Target, an Apple domain-containing protein from Scleractinia: MVLTCRFPVLLTLCQMFSGLIAQHCSRQVSVYEMMLQRHIFKILIVETSNTLECLTACNDEKRCQSFNFVVSKNICEMNNRTKEARPEDFVLDSDRYYYGRVRNRVPLGSIPELPAESCKEIKASEGEQAVSGNYWFKSNLPKYAVLVHCDMKTEGKA

Starting minibinder: MAEAASVRFDEERGIAVIEIYEEDALELVQEAIDEFHKKYPGRSDHEWKKKRGEEVQETYEERRKQ

Predicted starting complex, target first:
Amino acid sequence: MVLTCRFPVLLTLCQMFSGLIAQHCSRQVSVYEMMLQRHIFKILIVETSNTLECLTACNDEKRCQSFNFVVSKNICEMNNRTKEARPEDFVLDSDRYYYGRVRNRVPLGSIPELPAESCKEIKASEGEQAVSGNYWFKSNLPKYAVLVHCDMKTEGKA
Amino acid sequence: MAEAASVRFDEERGIAVIEIYEEDALELVQEAIDEFHKKYPGRSDHEWKKKRGEEVQETYEERRKQ
């Protein structure tokens, strides 16, 4: 069942418990005691003991794909990858929560500021929504990206 | 000469912002944050966060030169 696409139906059933509907409709993709390592591009040292400032900052940052929240230090570590794109770097860390970006996430490789490293990485990151086309990739020149064509039928179907 | 990381303070939001440009800089920045936190383990407020950002940058730059 699609979690958020059924708001009208769920709202009707959940109107008796407003707290539950708010939690369900704004559900965060968080993973307790996990982090994505090696893909942090920006770190914020924040005041709050919750993730609100991190969520706001990530929503305002087009490169943000996910973030790690360091519980003991109130630090946001913004990642330019999701755990789906880089499962090999998704590891246990008892002092962190991993939060995947849900709202308005920019697809990997769709802008030059968020370049990909392979077509397979894009397919892993975007899943069945990945379409064939040109995507931005890292280049040998610092801070420059190049367009590369990806055939997602081949990458997505064996 | 590209910087591997940079630190700035957003005074309106009261937060330190650290930009990471190279993977090798990430470990050094994280170590600098850990060192600062050991020295100053108390709660933070606006001034504390600015001081934390500034000292993390200084520690990172010193380690980078080694």

All structures and effects described here came from comparing computer predictions, and none was measured.

## Mutant 1: A16V/S44N

With A16V/S44N, the binder was predicted to outperform the starting design by a wide margin. Val16, in the binder's second strand, kept alanine's backbone hydrogen bond and packing with target Ile45. In a loop where serine had made no lasting contact, Asn44 hydrogen-bonded to the backbone of target Glu47. Valine suits strands and asparagine has a longer polar reach, so either could have helped. This became the working design.

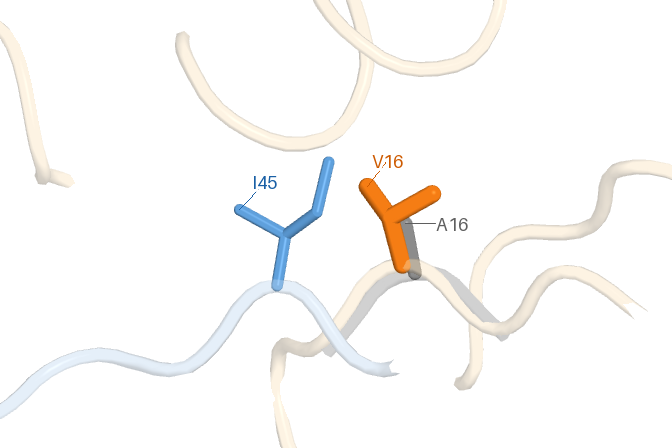
A16V beside target Ile45, with the old side chain gray, the new one orange and target residues blue. The close-ups each come from a single predicted structure, whose polar contacts are dashed; the text counts only contacts that most of the models share.

## Mutant 2: V16A/I20M

V16A/I20M made the binder bind far worse in the prediction, and it could no longer be placed reliably on the target. Binder Val16 and Ile20 had paired with target Ile45 and Phe41, so losing both of these beta-branched side chains may have undermined the strand pairing.

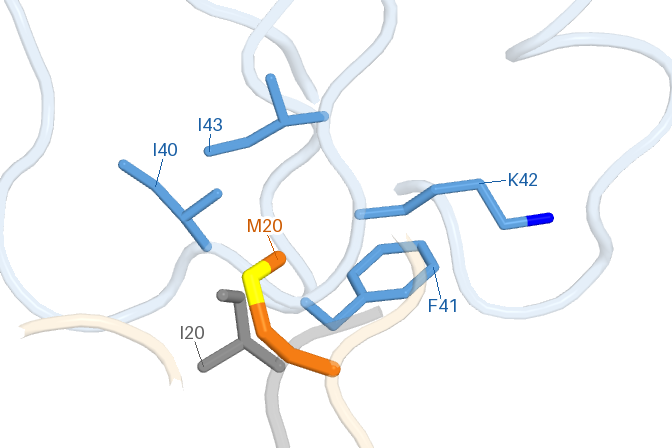
I20M with target Ile40, Phe41, Lys42 and Ile43.

## Mutant 3: V16M/H37E

The expectation for V16M/H37E was weaker binding. Met16 preserved valine's contacts with target Ile45, but Glu37, in the binder's first helix, lost histidine's packing against target Lys73. Opposite charges did not produce a salt bridge here.

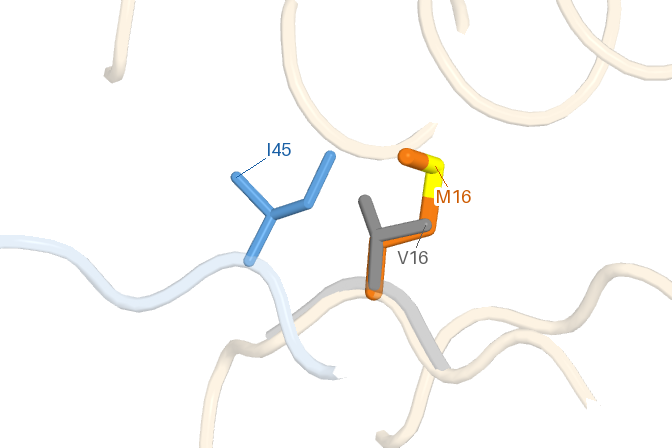
V16M next to target Ile45.

## Mutant 4: A4G

Variant A4G was predicted to enhance affinity and became the working design. Neither alanine nor glycine at this binder loop position made steady contact with the target, so the contacts did not explain the gain.

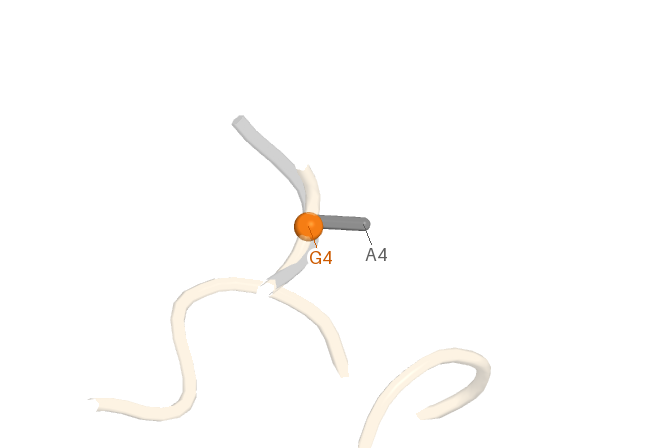
A4G, with no target residue near enough to be drawn.

## Mutant 5: E23K/L26F

When E23K/L26F was applied, predicted binding went down sharply. Both edits lay in the binder's first helix. Lys23 replaced a salt bridge to target Arg38 with a glancing contact between like charges. Phe26 kept leucine's contact with target Ile40 and also reached Ile43. The charge reversal was a plausible cause, though the bulkier ring could have contributed.

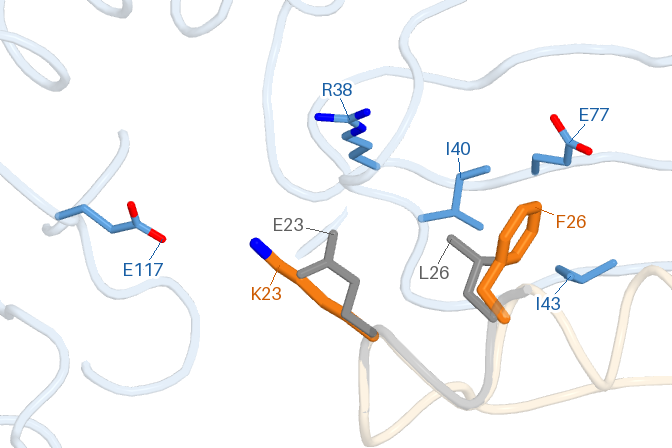
E23K/L26F among target Arg38, Ile40 and Ile43.

## Mutant 6: I15A/R52Q

The change I15A/R52Q gave a tighter modelled hold, and both edits joined the working design. In the binder's second strand, Ala15 still touched target Val46 but gave up Leu44. In its second helix, Gln52 lay against target Ile45 as arginine had, and binder Ile33 now reached Ile45 too. Smaller side chains may have let the hydrophobic surfaces settle together.

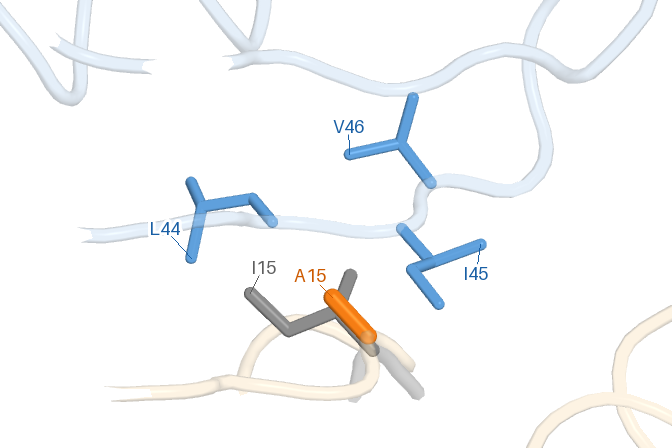
I15A alongside target Leu44, Ile45 and Val46.

## Mutant 7: G4A/E23D

With G4A/E23D, the binder was predicted to perform like the working design, which stayed unchanged. Binder position 4 remained out of contact. The shorter Asp23 lost the salt bridge to target Arg38, and binder Ile33 left target Ile75. That bridge therefore looked dispensable, and glycine's earlier advantage was not evident in this pairing.

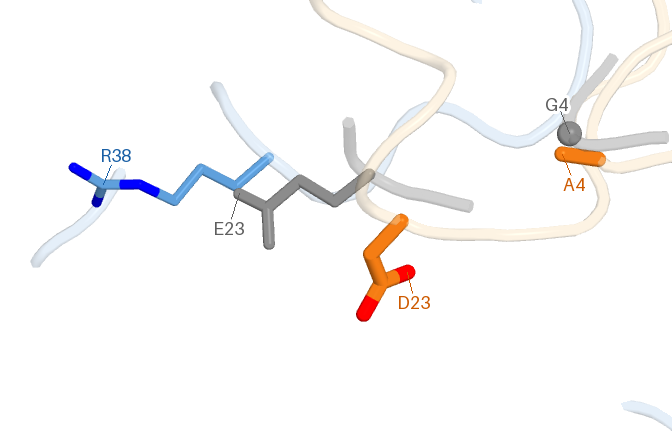
G4A/E23D, with target Arg38 drawn.

## Mutant 8: I20K/E23Q

I20K/E23Q left the binder binding far worse in the model. Lys20 kept the backbone pairing and packing with target Phe41 and added a hydrogen bond to the backbone of target Ile40, while Gln23 only grazed target Arg38. A few packing contacts also appeared elsewhere. Since losing the Arg38 bridge had just been tolerated, I suspected the charged, flexible lysine in a hydrophobic strand position.

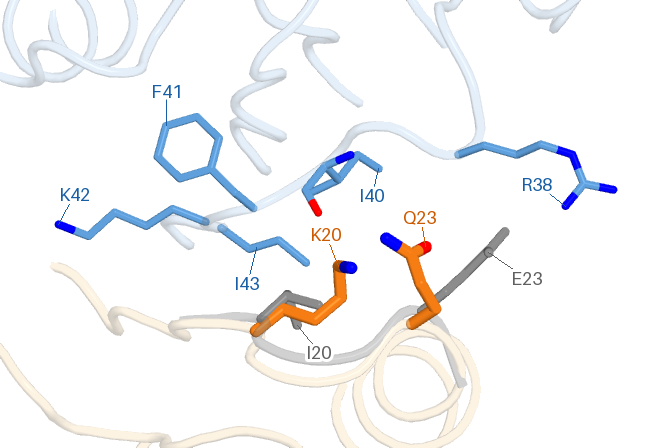
I20K/E23Q near target Arg38, Ile40 and Phe41.

## Mutant 9: I33L/N44R

The forecast for I33L/N44R was much weaker binding. Leu33, in the binder's first helix, retained target Ile45 and Ile75 and added Ile43. Binder Asn44 had by now been only brushing target Glu47 and Asn74, and arginine brushed Glu47 alone, without a salt bridge. Binder Ala15 also lost target Val46. These small shifts did not readily explain so large a drop.

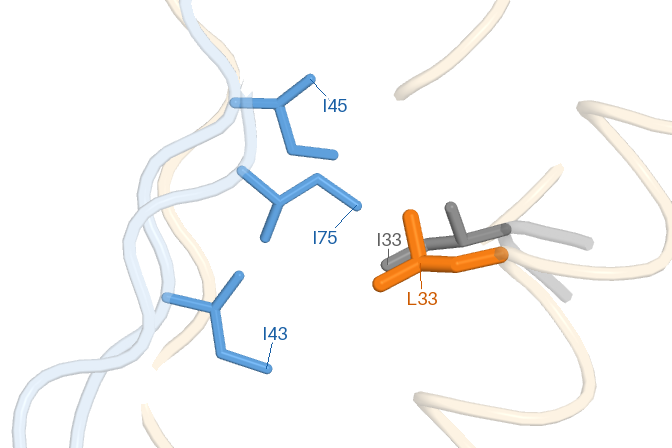
I33L against target Ile43, Ile45 and Ile75.

## Mutant 10: R13K/N44I

Variant R13K/N44I was computed to lower affinity greatly. Lys13, in a binder loop, lost arginine's faint contacts with target Leu44 and Glu53. Ile44 barely reached target Glu47 and had no side-chain group for hydrogen bonding, which probably suited that polar site poorly. Binder Ala15 lost target Val46, and binder Ile33 traded target Ile75 for Ile43.

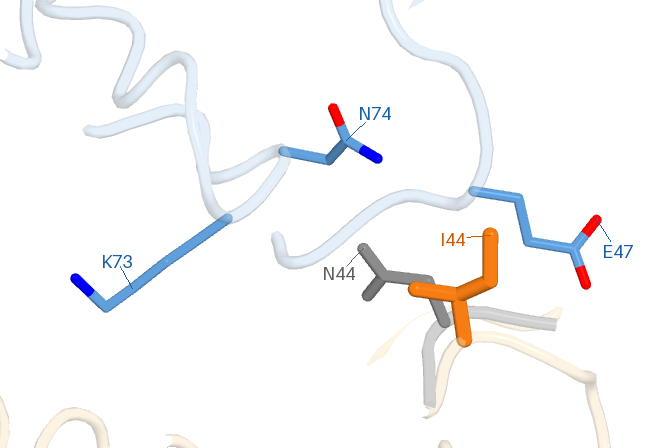
N44I facing target Glu47, Lys73 and Asn74.

## Mutant 11: V16F/N44Y

With V16F/N44Y applied, expected binding fell steeply. Phe16 maintained the contacts with target Ile45, but Tyr44 had no stable partner. Binder Ala15, Ile18 and Ile33 lost packing against the target's strand, although binder Arg13 and Val17 gained some contact. The two rings may have been too bulky for the existing fit.

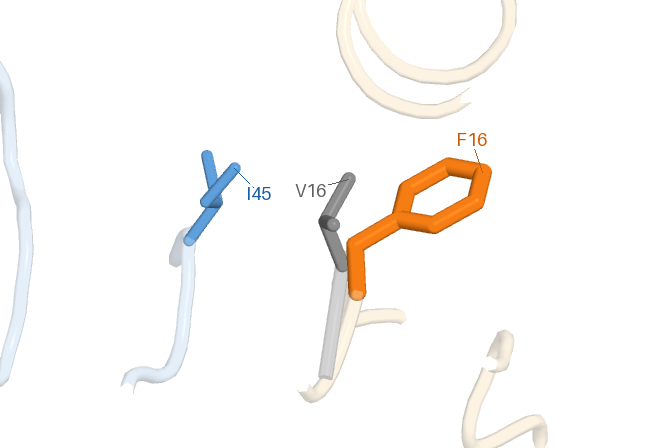
V16F beside target Ile45.

## Mutant 12: Q30R

The change Q30R made the predicted hold neither tighter nor looser, and was not kept. Gln30, in the binder's first helix, had skimmed target Ile40, Glu77 and Arg96. Arginine formed a salt bridge with Glu77 but sat near the positive Arg96, so attraction and repulsion may have cancelled.

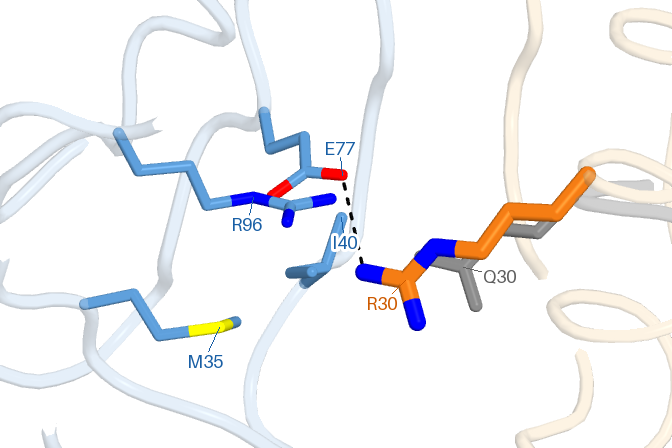
Q30R with target Ile40, Glu77 and Arg96.

## Mutant 13: N44D/K49A

The N44D/K49A binder was expected to perform about like the working design and was set aside. Asp44 stayed in light contact with target Glu47. Ala49, in the binder's second helix, kept lysine's contact with Glu47 but lost target Ile45, while nearby packing rearranged. Aspartate's resemblance to asparagine might explain why this mutant fared better than those with arginine, isoleucine or tyrosine at 44.

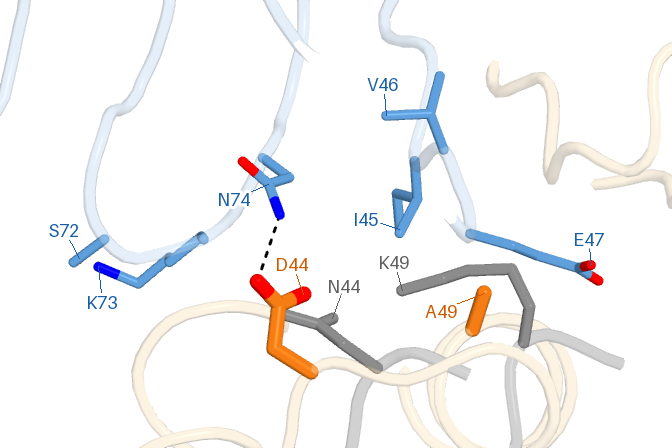
N44D/K49A near target Ile45, Glu47 and Asn74.

## Mutant 14: R13Y/E19R

R13Y/E19R made the binder bind no differently in the prediction, and was not carried forward. Tyr13 had no steady target contact. In the binder's second strand, Arg19 gave up glutamate's salt bridges to target Lys42 and Arg63 and put a like charge near Lys42. Those bridges apparently added little, perhaps because water competes for such charges.

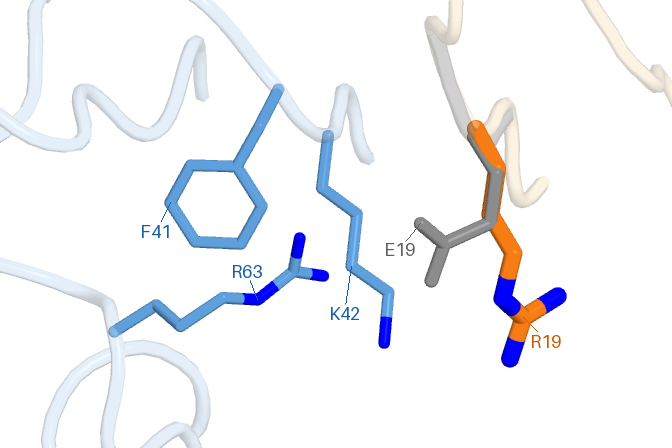
E19R next to target Lys42 and Arg63.

## Mutant 15: V16F/D34I

V16F/D34I was expected to weaken binding. Phe16 again kept its contacts with target Ile45, and binder Ile33 again lost that residue, hinting at crowding. Ile34, in the binder's first helix, also forfeited aspartate's salt bridge to target Lys73. Either edit could have been responsible.

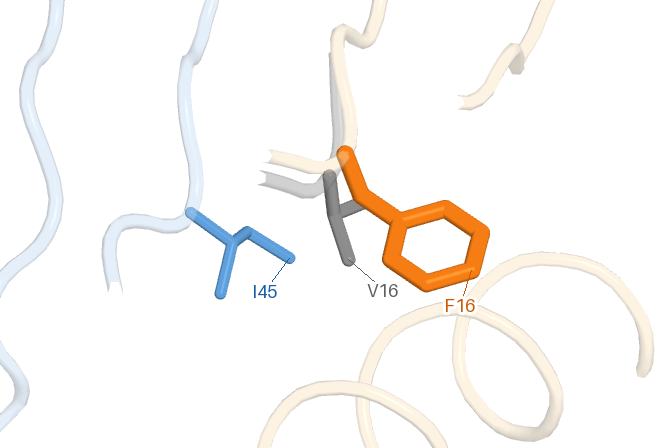
V16F against target Ile45.

## Mutant 16: M1N/K49L

Variant M1N/K49L was predicted to raise affinity and became the working design. Binder position 1 made no steady contact before or after. Leu49 added target Val46 to lysine's contacts with Ile45 and Glu47, while binder Ala15 lost Val46. Binder Asn44 now hydrogen-bonded to target Asn74 and the Glu47 backbone. Leucine's fit on this hydrophobic stretch seemed the likelier cause, though it was never tested alone.

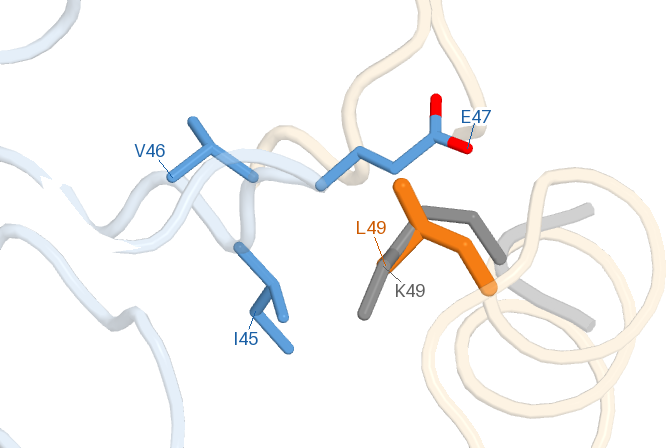
K49L over target Ile45, Val46 and Glu47.

## Mutant 17: Q30R/E54P

On applying Q30R/E54P, modelled binding dropped heavily. Arg30 again bridged to target Glu77 near Arg96, and binder position 54 had no steady contact with either side chain. Binder Asn44 lost its hydrogen bonds and binder Ile33 lost target Ile45, despite new contacts from binder Arg13. Since Q30R alone had been neutral earlier, proline probably disturbed the binder's second helix.

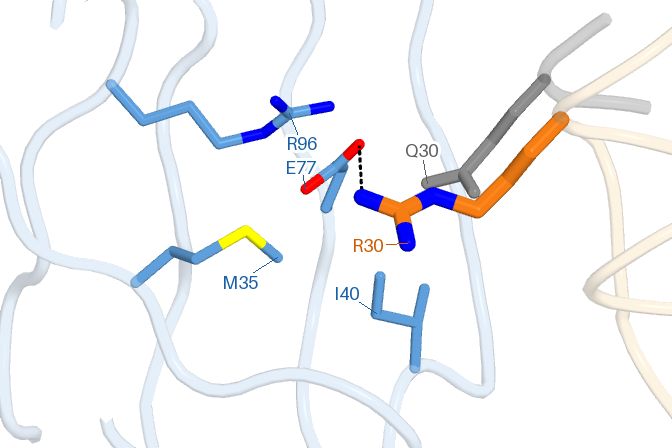
Q30R amid target Ile40, Glu77 and Arg96.

## What the predictions favored

The best design was mutant 16, carrying M1N/A4G/I15A/A16V/S44N/K49L/R52Q. Its interface was confidently modelled, with predicted binding far better than at the start.

Final sequence: NAEGASVRFDEERGAVVIEIYEEDALELVQEAIDEFHKKYPGRNDHEWLKKQGEEVQETYEERRKQ

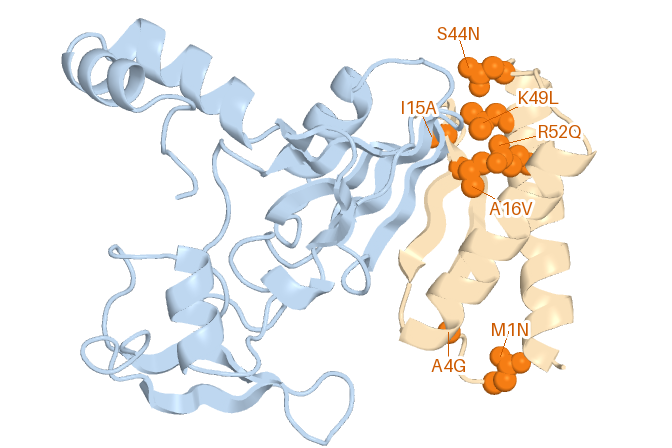
The whole final complex, with the target pale blue, the binder pale orange and side chains changed from the start as orange spheres.

The predictions favored a binder strand paired with the target's hydrophobic strand: beta-branched Val16, Ile18 and Ile20 opposite target Ile45, Ile43 and Phe41. Binder Leu26 covered target Ile40, while Ile33, Leu49 and Gln52 gathered around target Ile45. Binder position 44 did best with a small polar side chain, with asparagine able to hydrogen-bond to target Glu47 and Asn74.

Salt bridges from binder positions 19, 23 and 30 seemed to matter less, though mutants that lost the contacts of binder Asp34 or His37 with target Lys73 fared worse. The predictions argued against replacing Val16 or Ile20, bulky or hydrophobic residues at 44, the E23K/L26F pair, and proline in the second helix. Most of these edits were tested in pairs, so their individual effects remained inferences.